The binder covered a surface made of two exposed strand edges and a neighbouring helix on an ATP-binding cassette domain-containing protein from Rhodoferax. The strands offered backbone hydrogen bonds and nonpolar side chains, while the helix presented a patch of leucines. The starting design, a 71-residue minibinder, met them with its first two strands and its first helix.

Target sequence: MQGEESSGKTSLLRLLDGTLVADGGSLQVAGVHWHQDPQRYRAQVFRTDPSSELPLQLTALQWLDEVRLRYPAFDAAGVAAWIERLSLREHQNKPMYMLSTGSRRKVWLVAAFASGAALTLLDQPFAALDQASIMAACDLLRDAARQGDRAWVIADYAAPAGLALAQTITLD

Starting binder: MLREVELKRRDGDDFDAVIIALAPSPEAMAELVRLLAEAFKELLRRDGRVLDVTGDFDPETGRARFRIRRR

The predicted pose of the binder on its target:
């Protein structure tokens, strides 16, 4: 029962991953219904939380191993390539508290790609990234979205130039 | 298939945010849009001002639409 200090976009993502409990919703991901099997539902959804203090004492590789233990579809074979593409090779064995804000966010992106989750939720994934890293992240997202059966939701204050917006929808 | 949806509130800015939805097929996108509508309904219902939110995705046009019903 933690109070919400975050924006409405973060609360939306927490409803989607089942962290905020819906009263009577029909949340379903990959055929798994939240109310019928909340444990299996959570295994279908990965949400980045770069403000979390939980992994700060872990290295990026140790944190990725924690993710591997929780996500059955974890793609260990892809980890090295994602680390290289996001320029994290020199940082992967440092405790995460030693990393810049941008590097921490990139570690969370590697975890998101590697998780293999049917639904992946990215909360401000481009914040504090330089332009080259934003472009790499967008390329990786486009590649991931074309493949398999994974869906993605990105919540931010603005779309990066590397992801073209189709339209704005105003909620009435 | 890459679909991008930007969501903004007309009268308030609790949801002045961009939501980008990416799904591998029109069927997966339709499911994602329905899931987003359910989450919006629950979030907005907690504030007590919204009765229902529905969402649909039209694979012919590639457009998603969210409708809010208020008291």
């Amino acid at each position: 029962m933690q109070g919400e200090e975050s924006s409405g976009k973060t609360s939306l993502l927490r409803l989607l991953d089942g962290t905020l409990v819906a009263d009577g919703g029909s949340l379903q991901v990959a055929g798994v219904h939240w109310h019928q099997d909340p444990q299996r539902y959570r295994a279908q959804v990965f949400r980045t939380d770069p403000s979390s203090e939980l992994p700060l004492q872990l290295t990026a590789l140790q944190w990725l191993d924690e993710v591997r233990l929780r996500y059955p579809a974890f793609d260990a074979a892809g980890v090295a390539a994602w680390i290289e593409r996001l320029s994290l090779r020199e940082h992967q064995n440092k405790p995460m508290y030693m990393l810049s804000t941008g590097s921490r966010r990139k570690v969370w992106l590697v975890a998101a790609f590697a998780s293999g989750a049917a639904l992946t939720l990215l909360d401000q994934p481009f914040a504090a990234l330089d332009q080259a890293s934003i472009m790499a992240a967008c390329d990786l997202l486009r590649d991931a979205a074309r493949q398999g059966d994974r869906a993605w939701v990105i919540a931010d204050y603005a779309a990066p130039a590397g992801l073209a917006l189709a339209q704005t929808i105003t909620l009435d | 298939m890459l679909r991008e949806v930007e969501l903004k509130r007309r009268d308030g800015d609790d949801f002045d945010a961009v939501i980008i939805a990416l799904a591998p097929s029109p069927e997966a996108m339709a499911e994602l849009v329905r899931l987003l509508a359910e989450a919006f309904k629950e979030l907005l219902r907690r504030d007590g001002r919204v009765l229902d939110v529905t969402g649909d995705f039209d694979p012919e046009t590639g457009r998603a639409r969210f409708r809010i019903r208020r008291r």

All structures and outcomes here were computed, and none was tested experimentally. Each candidate was built on the best design so far, called the baseline, and compared with it. Edits always refer to the binder, and target residues are identified as such.

Following E6->W/L7->M/D16->N, the complex was predicted to be about equally stable. In the first strand, W6 kept the hydrogen bond to target T168 and reached target L165, but lost the backbone pairing with target Q167 and I169. M7 touched target L171 but no longer I169, and position 16 stayed peripheral. Gains and losses may have cancelled, and the starting design remained the baseline.

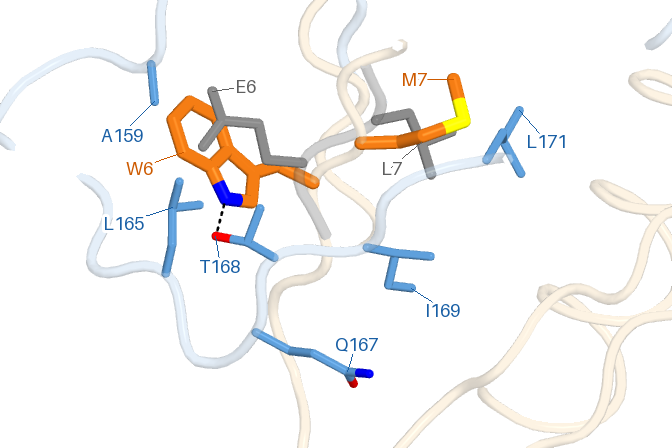
E6->W and L7->M near target L165, T168, I169 and L171, with old side chains in gray, new ones in orange and target residues in blue. Dashes in these pictures mark polar contacts in a single prediction; a bond that most other predictions lack is treated as absent in the text.

Relative to the baseline, R10->L/V18->I/L32->Y/L35->F made the predicted interaction far weaker. R10 had formed a salt bridge with target D172, V18 had paired with target D156, and the two helix leucines had rested on target V153, L16 and L27. Aromatic rings might have crowded that patch, but the candidate could not be placed reliably on the target, so the cause stayed uncertain.

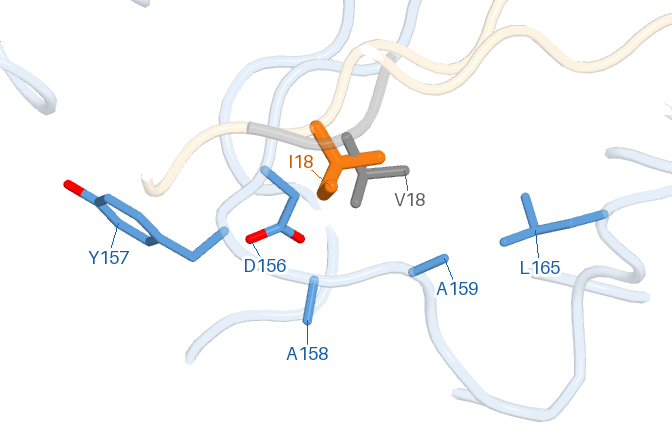
V18->I beside target D156, Y157 and A158.

With E4->R/K8->R/E42->K, modelled binding worsened greatly. E4 had hydrogen-bonded to the target backbone from A164 to A166, whereas R4 paired with target Q167. R8 lacked the backbone bonds that K8 had made to target I169 and L171. On the helix, K42 exchanged a bond to the backbone of target D23 for one to G24. Disturbed pairing along the first strand was a plausible cause.

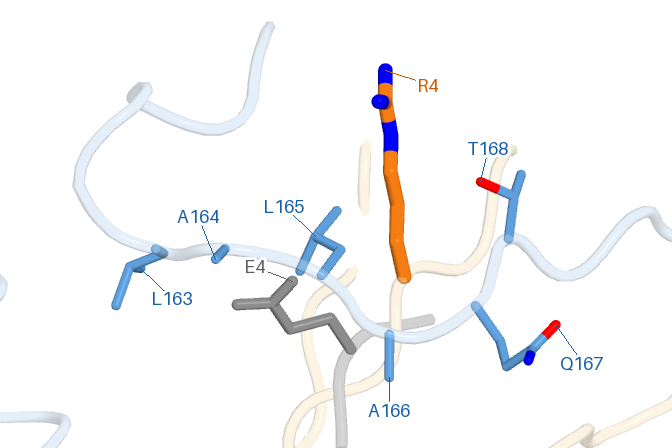
E4->R beside target L163 to T168.

In silico, E6->R/K8->E/A39->T lowered the expected affinity. R6 kept its backbone bond to target I169 but lost the links to Q167 and T168, and E8 touched target T168 without pairing to the strand. On the helix, T39 added target L15 to its contact with L16, which apparently did not make up for the looser strand.

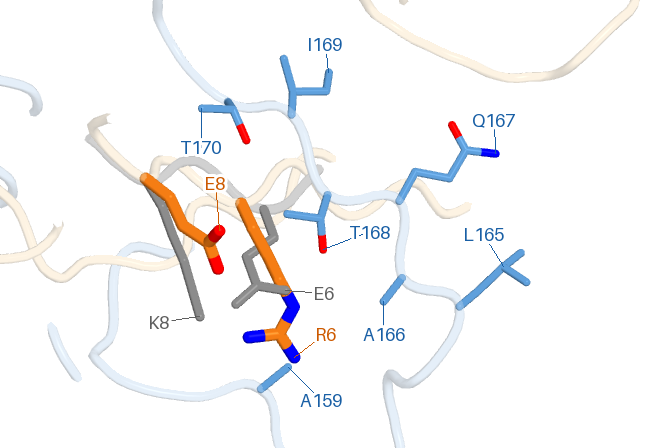
E6->R and K8->E along target L165 to T170.

After R10->H/D16->Y/R46->D/R65->W, the computed complex was much less stable. H10 gave up the salt bridge to target D172 and only grazed L171. On the helix, the short, acidic D46 could not replace arginine as a hydrogen-bond donor to the backbone of target V21. Neither Y16 nor W65 found a firm contact, so polar links were lost with little in return.

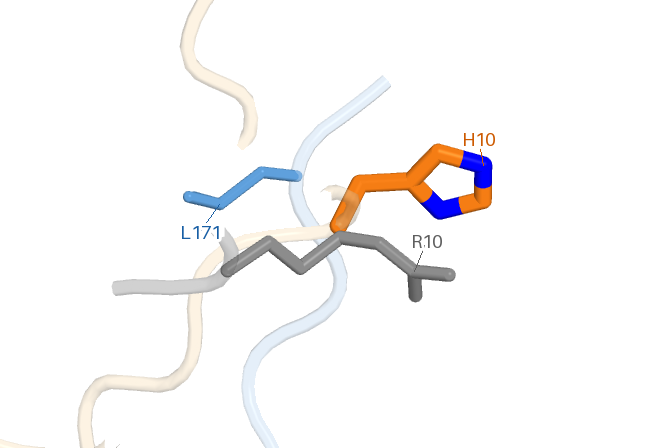
R10->H near target L171, with the old binder overlaid on the new pose.

Compared with the baseline, E4->A/V5->Y/V18->T strengthened the predicted interaction. A4 shed much of the glutamate's network but paired through its backbone with target A166, while Y5 lay against target A166 and Q167 instead of I169. In the second strand, T18 kept the pairing with target D156 and added a hydrogen bond to the backbone of Y157. Threonine suits a strand much as valine does, and also offers a hydroxyl. No edit could take sole credit, and all three entered the new baseline.

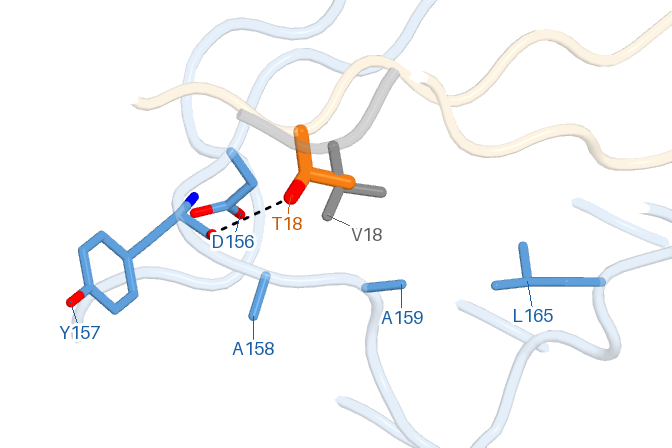
V18->T beside target D156, Y157 and A158.

Predicted binding with A17->I/I20->E/I68->L fell sharply. I17 added target G8 to its contact with K9. E20, however, kept only the backbone bond to target I154, losing the isoleucine's packing against I154, A159 and L163. A carboxylate is a poor match for such a nonpolar site, which may explain much of the drop. In the fourth strand, L68 also let go of target L171 and D172.

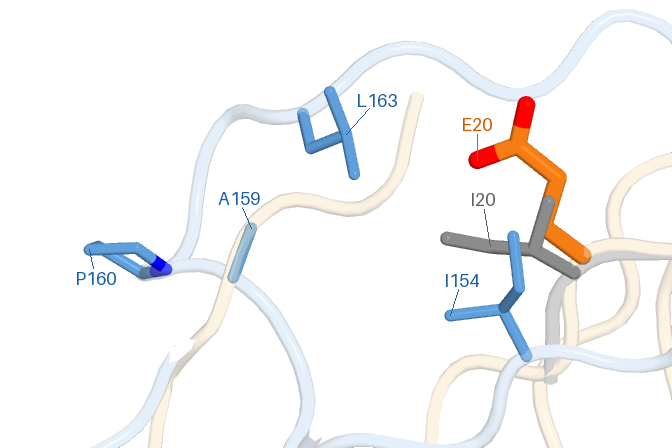
I20->E near target I154, A159 and L163.

In the calculations, L7->N/R45->K reduced affinity. L7 had leaned on target I169, whereas N7 sat against target L171, and nearby A4 and Y5 lost contacts with target A166. Position 45 had no lasting target contact with either side chain, so the likelier cause was a polar amide placed among nonpolar neighbours.

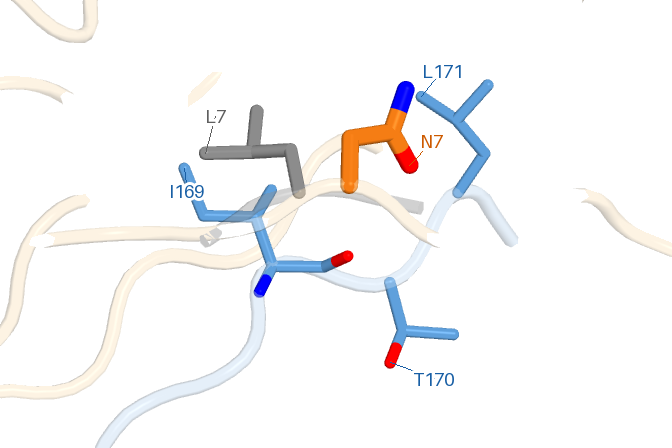
L7->N beside target I169, T170 and L171.

Following L7->I/K8->R/A17->F/A28->R, the complex was predicted to be more stable. I7 and R8 preserved their predecessors' contacts, so arginine at position 8 was compatible with strand pairing despite its earlier showing. F17 extended from target K9 to G8. On the helix, where A28 had made no steady contact, the long R28 formed a salt bridge with target D149. The gain probably came from these added contacts, and all four edits were carried forward.

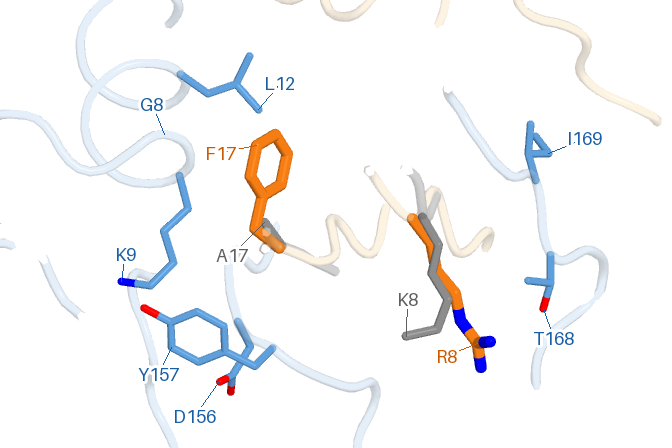
K8->R and A17->F with target G8, K9, T168 and I169.

Against this baseline, R8->P/L35->F/L43->Q made the modelled interaction far weaker. Proline has no backbone NH to donate, and P8 lost the pairing with target I169 and L171. Q43 merely brushed the target helix, where leucine had fitted against G8 and L12. F35 added target V29 to its contacts with L16 and L27, but the binder as a whole moved.

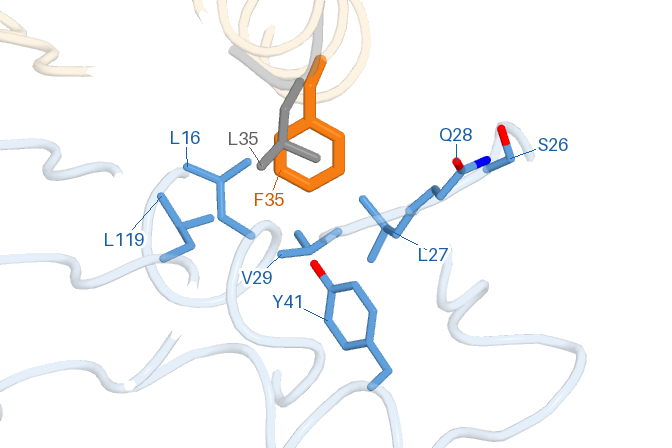
L35->F near target L16, L27 and V29.

With I20->L/L36->I/E42->D/F66->T, computed binding worsened greatly. L20 and T66 kept their predecessors' partners, while I36 loosened its hold on target L16. D42 still bonded to the backbone of target D23 but lay close to that residue's negative charge, and T18 lost its links to target Y157 and A158. Repulsion and poorer fit may both have contributed, though the contacts did not fully explain so large a drop.

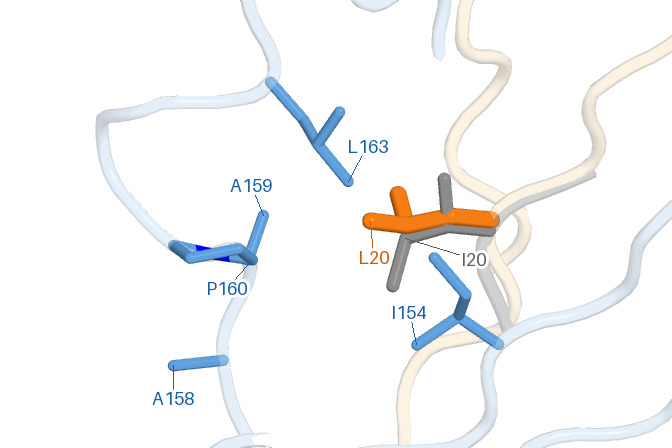
I20->L near target I154, A159 and L163.

In silico, R3->E/D16->K/L35->Q was expected to lower affinity. E3 gained a contact with target A166, and K16 stayed at the margin near target Y157. Q35 abandoned target L16 and L27, and the binder settled in a different position. Losing a nonpolar anchor on the helix was the most plausible reason.

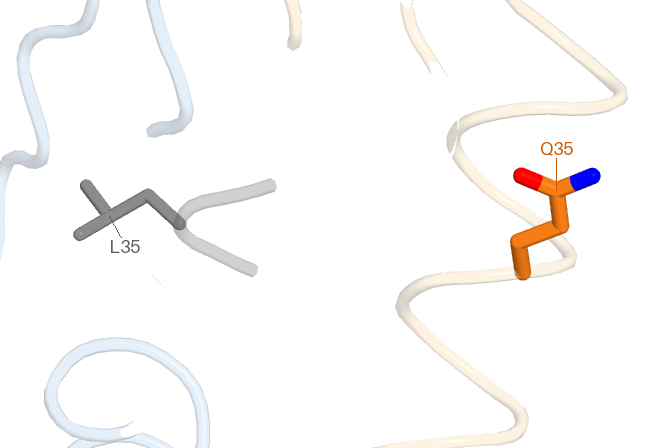
L35->Q, with the old binder overlaid on the new pose.

After Y5->L/R10->L/R28->D, the predicted complex was less stable. L5 moved from target A166 and Q167 to I169, while binder R8 lost its backbone bond to that same residue. L10 made no lasting contact, though R10 had by then only skimmed the target. D28 forfeited the salt bridge to target D149, as would be expected of an acid facing another acid.

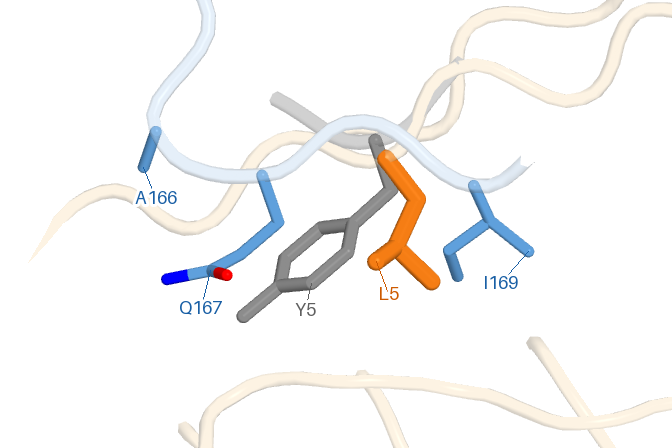
Y5->L near target A166, Q167 and I169.

Relative to the baseline, L32->Q/R70->Y made the predicted interaction far weaker. L32 had rested on target V153, and R70, at the end of the fourth strand, had hydrogen-bonded to the backbone of target D172. Glutamine would be a poor partner for valine, and tyrosine lacks arginine's charge. No dependable arrangement of the complex emerged, so neither explanation could be checked.

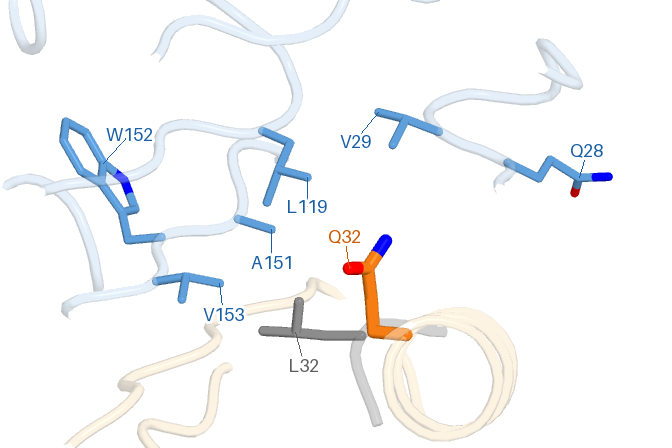
L32->Q near target A151, W152 and V153.

Modelled binding with R3->E/R10->A/F17->L/E42->H worsened. E3 again touched target A166, and A10 paired with the backbone of target L171. The smaller L17 kept target K9 but lost G8, while H42 stayed against target L15 and A22 without the hydrogen bond to D23. The losses at positions 17 and 42 may have outweighed the gains.

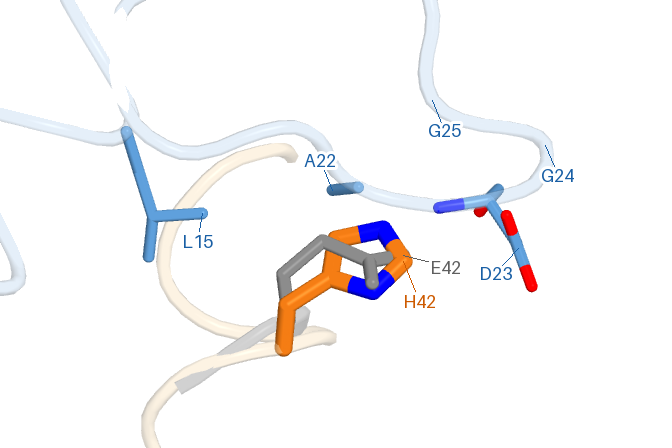
E42->H near target L15, A22 and D23.

In the calculations, A21->N/R28->Q greatly reduced affinity. The neutral Q28 only grazed the target loop from G148 to R150 and lost the salt bridge to D149, again suggesting that a positive charge helped here. In the second strand, N21 made little more contact than alanine had. Asparagine is often unfavorable within a strand, however, so it may have shared the blame.

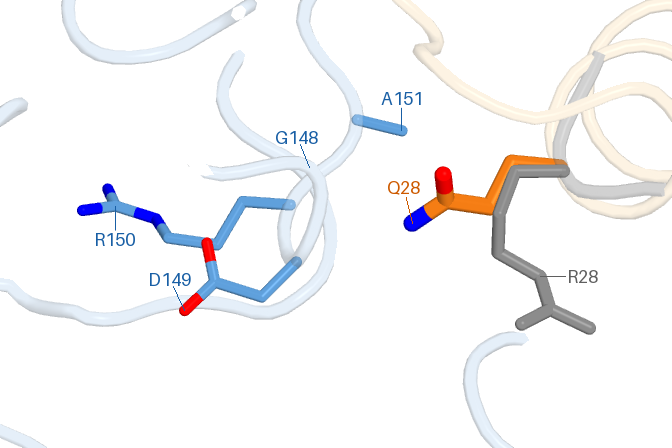
R28->Q beside target G148, D149 and R150.

Following R9->Y/R10->Y, the complex was predicted to be more stable. Both arginines had only skimmed target L171 and D172. Y9 now lay against target L171, while Y10 covered target T170 and D172 and paired with the backbone of L171. Elsewhere, F17 gained target L12 and Y157, though T18 lost its hydrogen bond to Y157. Broad aromatic faces probably suited this end of the strand better than flexible charged chains, and both edits were kept.

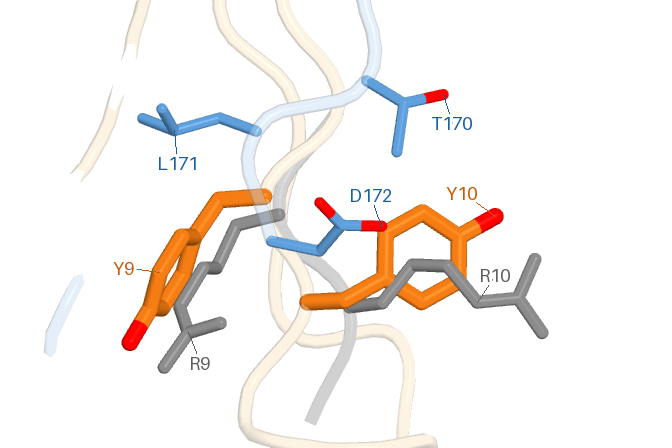
R9->Y and R10->Y beside target T170, L171 and D172.

That candidate was the best overall, with a confidently modelled interface and far better predicted binding than the start. It carried E4->A/V5->Y/L7->I/K8->R/R9->Y/R10->Y/A17->F/V18->T/A28->R.

Final binder: MLRAYEIRYYDGDDFDFTIIALAPSPERMAELVRLLAEAFKELLRRDGRVLDVTGDFDPETGRARFRIRRR

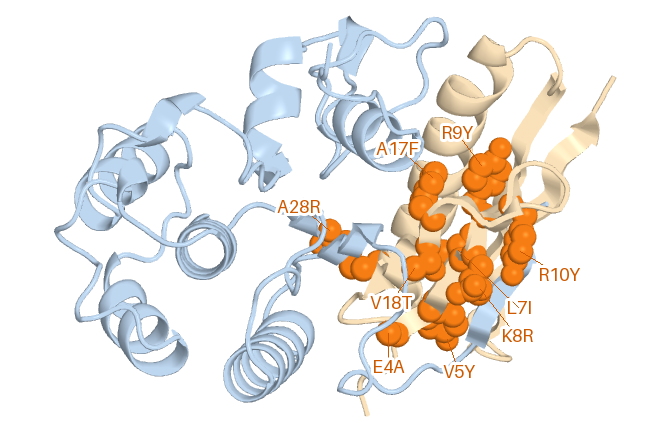
The final complex, with the target in pale blue, the binder in pale orange and side chains that differ from the start as orange spheres.

Because edits came in groups, the preferences at single positions remained inferences. The predictions favored, above all, backbone pairing along both target edges: binder positions 4, 6, 8 and 10 with target A164 to L171, and positions 18, 20 and 22 with target D156, I154 and W152. On those strands they favored a small residue at 4, glutamate at 6, lysine or arginine at 8, threonine at 18, isoleucine at 7 and 20, and aromatic rings at 5, 9, 10 and 17. On the helix they favored leucines at 32, 35, 36 and 43 against the target's nonpolar patch, arginine at 28 opposite target D149, and glutamate at 42 for the backbone of target D23. Near the target's C-terminus, the best design retained I68 and R70.

The changes to avoid, by the same predictions, were proline in a pairing strand, polar or charged side chains at 7, 20, 32, 35 or 43, and loss of the positive charge at 28. Larger rings at 32 and 35 appeared only in candidates that fared badly, as did the seemingly mild swaps I20->L, L36->I and E42->D.